# Nanobody design against a YdhG-like domain-containing protein

The target is a YdhG-like domain-containing protein from *Aliicoccus persicus*.

Target sequence: MDINEYLDGYSETQQAFVQEIFDWISEKYPQLKQEVKWNQPMYTHEGTYIIAFSLSKAHMSVSPEFKGMDVFKDKIEAAGYTHSKMLFRIKYTDKVDYDLLSEMIEFNIEDKAGYTKFWRG

Starting nanobody, numbered sequentially rather than by an antibody scheme: QVQLVESGGGLVQAGDSLRLACAASGITFSKYAMGWFRQAPGKEREYIARILALVDIGYYADSVKGRYTISRDNAKNTAYLQMNSLKPEDTANYYCAAARSILGLRNPSGPDYWGQGTQVTVSS

The predicted pose of the binder on its target:
Amino acid sequence: MDINEYLDGYSETQQAFVQEIFDWISEKYPQLKQEVKWNQPMYTHEGTYIIAFSLSKAHMSVSPEFKGMDVFKDKIEAAGYTHSKMLFRIKYTDKVDYDLLSEMIEFNIEDKAGYTKFWRG
Amino acid sequence: QVQLVESGGGLVQAGDSLRLACAASGITFSKYAMGWFRQAPGKEREYIARILALVDIGYYADSVKGRYTISRDNAKNTAYLQMNSLKPEDTANYYCAAARSILGLRNPSGPDYWGQGTQVTVSS
Repeated sequence: MDINEYLDGYSETQQAFVQEIFDWISEKYPQLKQEVKWNQPMYTHEGTYIIAFSLSKAHMSVSPEFKGMDVFKDKIEAAGYTHSKMLFRIKYTDKVDYDLLSEMIEFNIEDKAGYTKFWRG
Repeated sequence: QVQLVESGGGLVQAGDSLRLACAASGITFSKYAMGWFRQAPGKEREYIARILALVDIGYYADSVKGRYTISRDNAKNTAYLQMNSLKPEDTANYYCAAARSILGLRNPSGPDYWGQGTQVTVSS
């Protein structure tokens, strides 16, 4: 399944919201590969997980892996996003904090440099 | 206008410690990743250390890992480089750099802004 097939199952509003974010990631981080795995759109770097997304009715869930959630927990809360241990939620009506997304992505790229496994150990 | 001003350089002996500071003005400091590079005479400018903008996580070149610590104080718009166990081969002009992305601090072509440098000389 590619990203366009994934998005076809969602409303035009959800597609527009997510497409703007994905276009931004792809342009800023051309070294990342856009994929759909386990029915989740994601970005990988040299075979390792960087950040993934899933859509629900009211929000997009974002997962920068467990260590990304731990490191950025206070900044996620300061941005006004609800979260669990493994993900945080950006409502389609929220302002997207692109500085936060940038640093999560860049943190994972640098912290997982040289990783040979998909997930952190 | 943007200025990065390094301070704290000087002449020290092998084994000594030195702390460099980089005072920034003209940018929203908390939005910039900060880095340190150095250039020895006749050599290319090389990456030393980088620190993220939002969280206090630093990255280091292998040549200085374990001896150098990068830090920042966003309230003072200042980045720091603590250099311990200095060696004669650490002798160089040290430059502060700023970029909107930590990835832009991997090599000398990426930074948005540079300081003028501060000389560190380590005698044997």

All structures and binding effects here are computed rather than measured, and may be mistaken.

## 1. What happens when the nanobody changes alanine 99 to serine and arginine 106 to lysine?

This mutant is predicted to stabilize the complex and becomes the best design so far. Both positions lie in CDR3. Residue 99 has no lasting contact with the target before or after, and Lys106 keeps the positive charge that pairs with the target's Glu110. The contacts do not explain the gain, and neither swap can be credited alone.

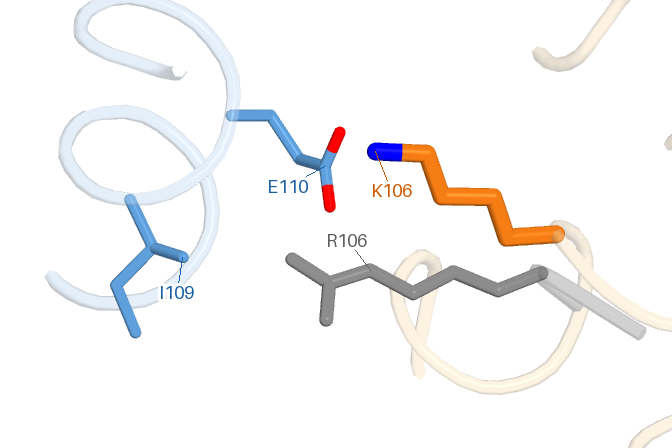
Arginine 106 to lysine near the target's Ile109 and Glu110, with the old side chain gray, the new one orange and target residues blue. These views use one predicted model apiece and draw its polar contacts as dashes; a bond that most other predictions lack is treated as absent in the text.

## 2. How does changing valine 55 to tyrosine in the binder's CDR2 affect the complex?

The swap is predicted to destabilize it greatly and is dropped. Val55 rests against the target's Val71 and Phe72, and its backbone hydrogen-bonds to the target's Glu103. With tyrosine, no reliable binding arrangement emerges. A large ring may not fit where the compact valine sits.

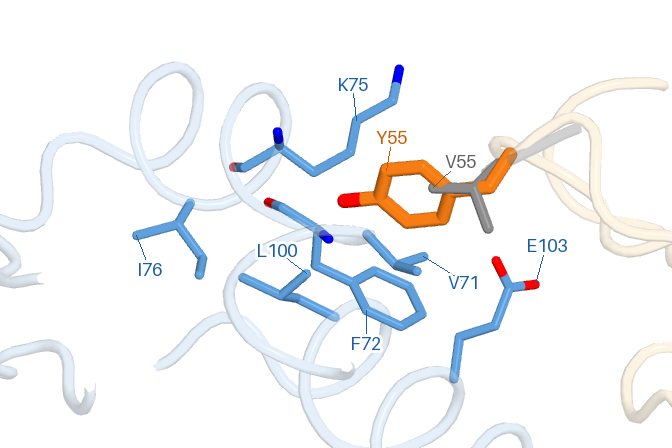
Valine 55 to tyrosine, overlaid on the earlier pose near the target's Val71, Phe72, Lys75 and Glu103.

## 3. What follows from changing the binder's leucine 52 to asparagine and lysine 106 to isoleucine?

Strong destabilization is predicted, so both are discarded. Leu52 in CDR2 lies against the target's Glu103 and Phe107, while Lys106 forms a salt bridge with its Glu110. The mutant cannot be placed with confidence. It puts a polar amide beside an aromatic ring and removes a charge pair, and either could be responsible.

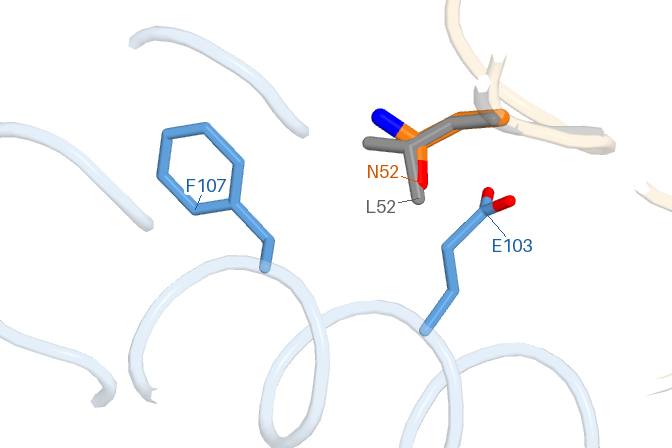
Leucine 52 to asparagine, with the target's Glu103 and Phe107.

## 4. What if the binder's CDR2 changes alanine 53 to methionine and leucine 54 to aspartate?

Together they are predicted to destabilize the complex severely, and neither is kept. Both original residues hydrogen-bond through their backbones to the target's Glu103, and Leu54 also touches its Lys75, Leu100 and Glu103. The mutant's placement is uncertain. Aspartate could be repelled by this acidic surface, or methionine could crowd the loop.

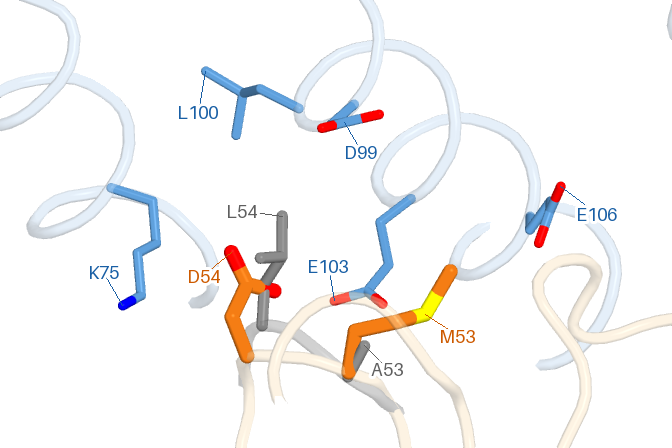
Leucine 54 to aspartate and alanine 53 to methionine, overlaid on the earlier pose near the target's Lys75, Asp99, Leu100 and Glu103.

## 5. What is the effect of changing the binder's tyrosine 59 to phenylalanine?

The prediction is a much less stable complex, and the best design so far stands. Tyr59 in CDR2 leans on the target's Glu110, whereas the mutant has no dependable pose. Only a hydroxyl is removed, and the contacts do not show why that matters so much in this design.

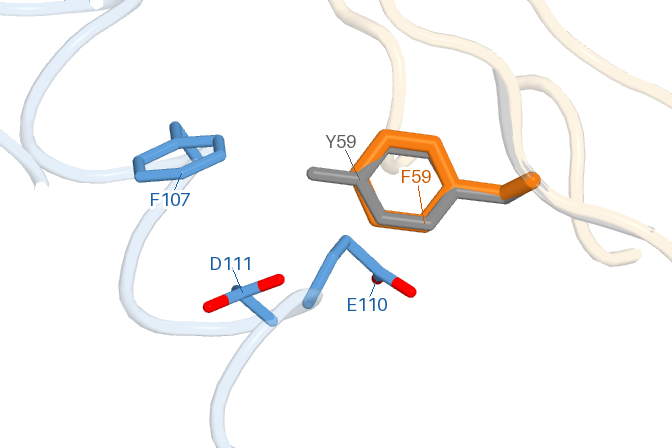
Tyrosine 59 to phenylalanine, overlaid on the earlier pose beside the target's Phe107, Glu110 and Asp111.

## 6. How does the complex respond to leucine 103 to phenylalanine in the binder's CDR3?

This swap is predicted to stabilize it and is carried forward. Like the leucine, Phe103 meets the target's Tyr29, Glu106, Ile109 and Glu110. The binder's Ile102 also gains a packing contact with the target's Glu106. The broad ring probably covers this patch of aromatic and aliphatic carbon more fully.

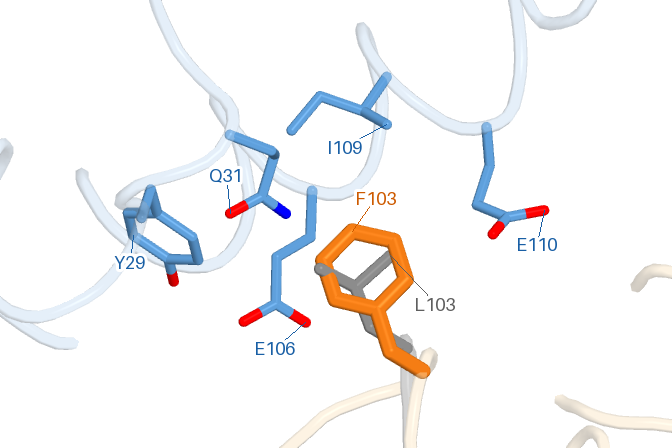
Leucine 103 to phenylalanine among the target's Tyr29, Gln31, Glu106, Ile109 and Glu110.

## 7. What comes of changing the binder's leucine 54 to isoleucine, tyrosine 59 to phenylalanine and lysine 106 to arginine?

The combination is predicted to stabilize the complex, making it the best design so far. Ile54 keeps the contacts with the target's Lys75 and Glu103, backbone hydrogen bond included, and adds Asp99. Phe59 reaches beyond the target's Glu110 to Phe107 and Asp111. Lys106 had come to only graze the target's Glu110, and Arg106 restores the salt bridge. The binder's Ile102 gives up its packing against the target's Glu106.

Broader packing and the renewed charge pair may both help, but no swap is isolated. Phe59 fared badly in mutant 5, so its effect seems to depend on the surrounding sequence.

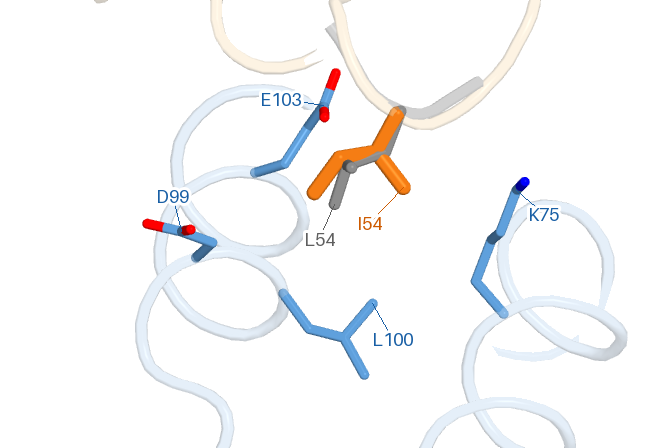
Leucine 54 to isoleucine, with the target's Lys75, Asp99, Leu100 and Glu103.

## 8. What does changing the binder's leucine 52 to tyrosine do?

It is predicted to destabilize the complex sharply and is set aside. Tyr52 still touches the target's Glu103 and Phe107. Elsewhere, the binder's Ile102 regains packing against the target's Glu106, while its Phe59 loses the target's Asp111. These small shifts hardly explain so large a drop, though the bulkier ring may disturb the fit of CDR2.

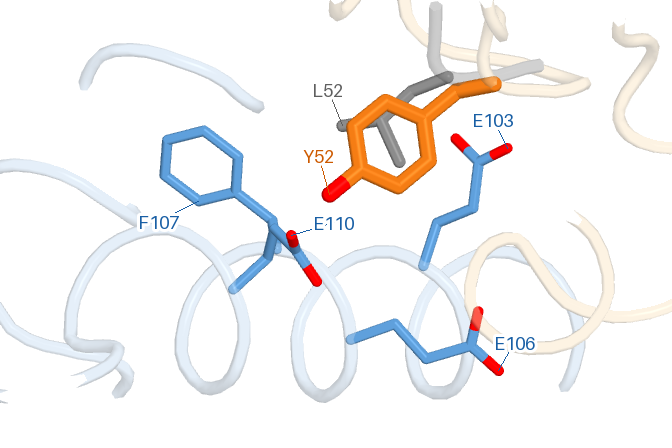
Leucine 52 to tyrosine near the target's Glu103, Glu106, Phe107 and Glu110.

## 9. What if the binder combines arginine 50 to methionine with leucine 52 to tyrosine?

A large destabilization is predicted, and the pair is not retained. Arg50 in CDR2 forms a salt bridge with the target's Glu110, which neutral methionine cannot do, and Leu52 lies against the target's Glu103 and Phe107. No convincing pose is found for the mutant. Because Tyr52 was already costly alone, the effect of losing the charge remains unknown.

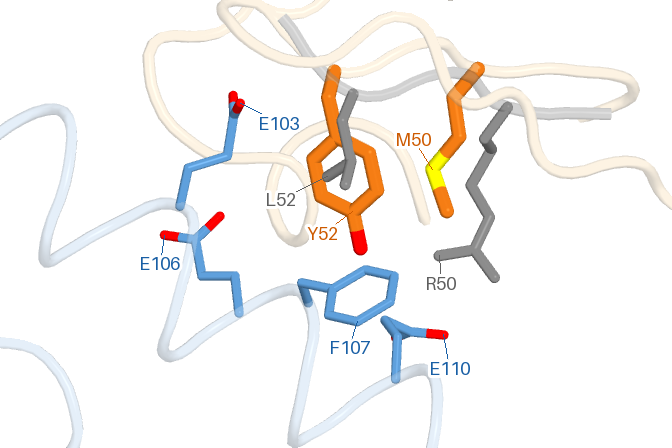
Leucine 52 to tyrosine and arginine 50 to methionine, with the target's Glu103, Glu106, Phe107 and Glu110.

## 10. How does the binder fare with isoleucine 54 to leucine, phenylalanine 59 to tyrosine and phenylalanine 103 to leucine?

These reversions are predicted to destabilize the complex heavily, so the best design so far is unchanged. Leu54 trades the target's Asp99 for Leu100. Tyr59 keeps the target's Glu110 but loses Phe107 and Asp111, and Leu103 no longer reaches the target's Tyr29. Reduced packing against the target's aromatic residues is a plausible cause, consistent with mutant 6, but the loss cannot be divided among the swaps.

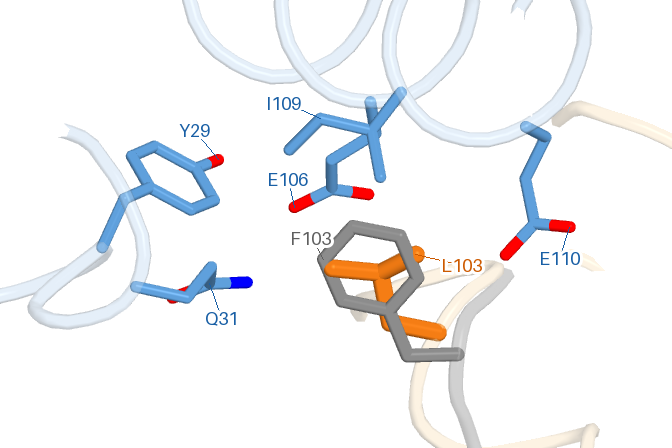
Phenylalanine 103 to leucine among the target's Tyr29, Gln31, Glu106, Ile109 and Glu110.

## 11. What results from changing the binder's leucine 52 to asparagine, isoleucine 54 to lysine and isoleucine 102 to histidine?

The mutant is predicted to destabilize the complex greatly and is abandoned. Leu52 and Ile54 flank the target's Glu103, reaching its Phe107 and Lys75 respectively. Ile102 in CDR3 touches the target's Glu110 and makes a backbone hydrogen bond to its Glu106. The mutant has no trustworthy placement. Making these hydrophobic positions polar may spoil the packing, and Lys54 could be repelled by the target's Lys75.

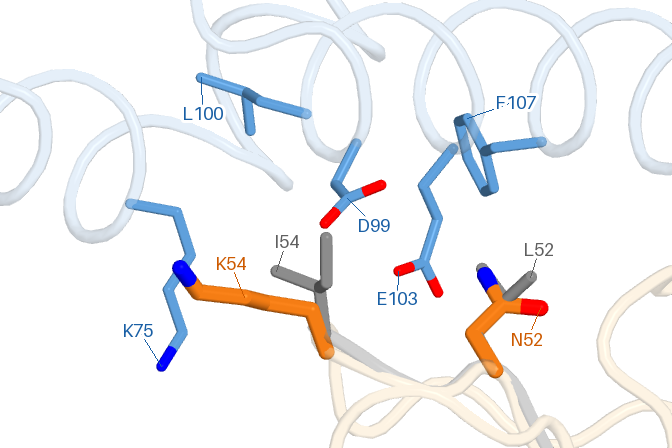
Isoleucine 54 to lysine and leucine 52 to asparagine, overlaid on the earlier pose near the target's Lys75, Asp99, Glu103 and Phe107.

## 12. What happens with valine 55 to isoleucine and phenylalanine 103 to tyrosine in the binder?

Far lower stability is predicted for the complex, and neither swap goes forward. Ile55 keeps the target's Val71 and Phe72, adding Lys75 and a backbone hydrogen bond to Glu103. Tyr103 holds on to the target's Tyr29 and Ile109 but loses Glu106 and Glu110, while the binder's Ile102 picks up packing against that Glu106. The hydroxyl may displace the ring, or the extra bulk at 55 may strain the fit despite the new contacts.

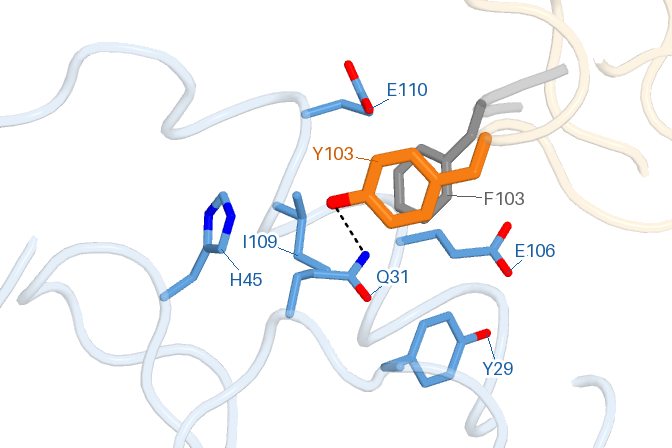
Phenylalanine 103 to tyrosine near the target's Tyr29, His45, Glu106, Ile109 and Glu110.

## 13. What is the outcome of the binder's serine 30 to asparagine, isoleucine 54 to phenylalanine and phenylalanine 59 to tyrosine?

This set is predicted to destabilize the complex substantially and is left behind. Residue 30 in CDR1 makes no persistent target contact in either form. Phe54 retains the isoleucine's contacts and adds the target's Leu100, while Tyr59 again loses the target's Phe107 and Asp111. That loss, shared with mutant 10, may contribute, although the other swaps cannot be ruled out.

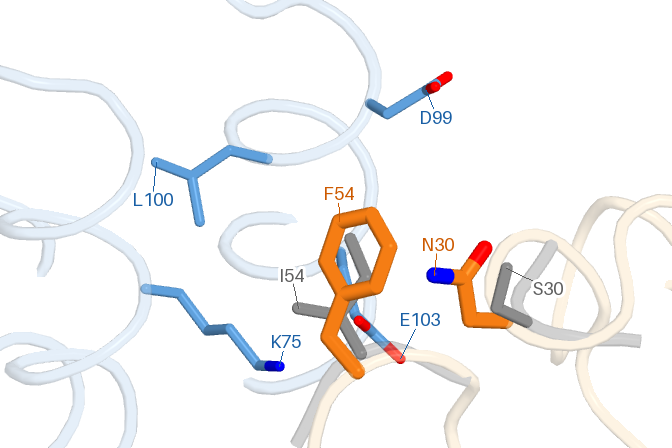
Isoleucine 54 to phenylalanine and serine 30 to asparagine, with the target's Lys75, Asp99, Leu100 and Glu103.

## 14. How does changing the binder's valine 55 to methionine turn out?

Methionine is predicted to destabilize the complex severely, so valine stays. Val55 nestles against the target's Val71 and Phe72, but the mutant's position on the target is unresolved. Since methionine is also hydrophobic, its length and flexibility are the likelier problem.

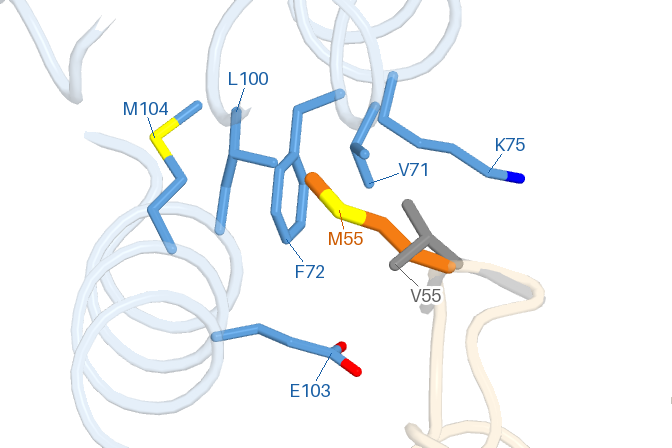
Valine 55 to methionine, overlaid on the earlier pose near the target's Val71, Phe72, Leu100 and Met104.

## 15. What if the binder takes valine 55 to leucine, serine 101 to arginine and isoleucine 102 to valine?

Major destabilization is predicted, and none of these swaps is kept. Val55 sits against the target's Val71 and Phe72. In CDR3, Ser101 and the backbone of Ile102 hydrogen-bond to the target's Glu106, and Ile102 also touches its Glu110. The mutant yields no reliable pose. Leucine may overfill the space at 55, or arginine, despite its complementary charge, may be too long to replace serine.

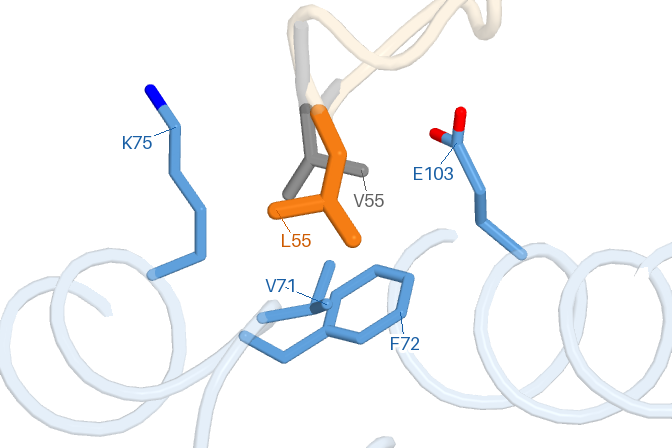
Valine 55 to leucine, overlaid on the earlier pose beside the target's Val71, Phe72, Lys75 and Glu103.

## 16. What does the binder's phenylalanine 103 to isoleucine do to the complex?

The swap is predicted to destabilize it strongly and is not adopted. Ile103 touches only the target's Glu106, losing Tyr29, Ile109 and Glu110. A shorter side chain that branches near the backbone probably cannot span the patch the ring covers.

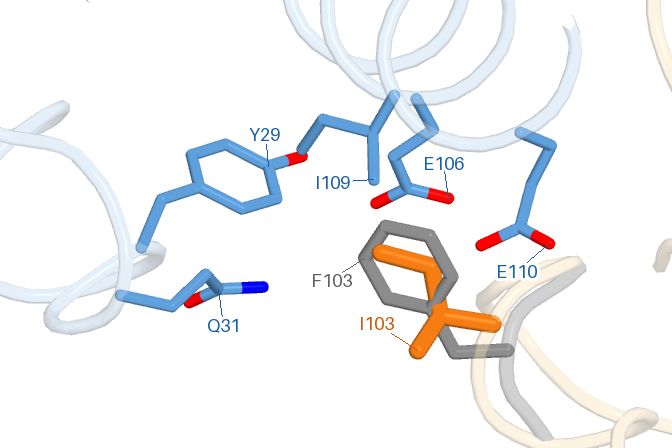
Phenylalanine 103 to isoleucine among the target's Tyr29, Gln31, Glu106, Ile109 and Glu110.

## The best design

Mutant 7 is the best overall, with a confidently modelled interface and a complex predicted to be far more stable than the starting one. It carries leucine 54 to isoleucine, tyrosine 59 to phenylalanine, alanine 99 to serine and leucine 103 to phenylalanine, with the original Arg106 restored.

Final sequence: QVQLVESGGGLVQAGDSLRLACAASGITFSKYAMGWFRQAPGKEREYIARILAIVDIGFYADSVKGRYTISRDNAKNTAYLQMNSLKPEDTANYYCAASRSIFGLRNPSGPDYWGQGTQVTVSS

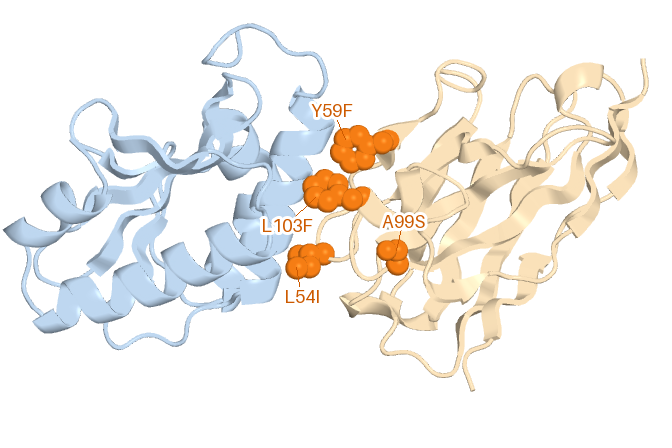
The final complex, with the target pale blue, the binder pale orange and side chains that differ from the start as orange spheres.

## What this target wants from a binder

The predictions favor closely fitted hydrophobic side chains supported by polar contacts to a largely acidic, helical surface. In CDR2, they favor Leu52 against the target's Phe107 and compact Val55 against its Val71 and Phe72, with the binder's Ile57 touching Val71 and Phe107. Ile54 and Phe59 are favored in combination with Arg106. In CDR3, Phe103 is the preferred cover for the target's Tyr29 and Ile109.

The best model pairs the binder's Arg50 and Arg106 with the target's Glu110, and the binder's Lys31 with the target's Asp99. The backbone at binder positions 53 and 54 hydrogen-bonds to the target's Glu103, while Ser101 and the Ile102 backbone engage the target's Glu106.

The clearest swaps to avoid in the binder are tyrosine at 52, tyrosine or methionine at 55, and isoleucine at 103. Asparagine at 52, a charge at 54 and removal of the charge at 50 or 106 also look risky, though they were tried only alongside other swaps.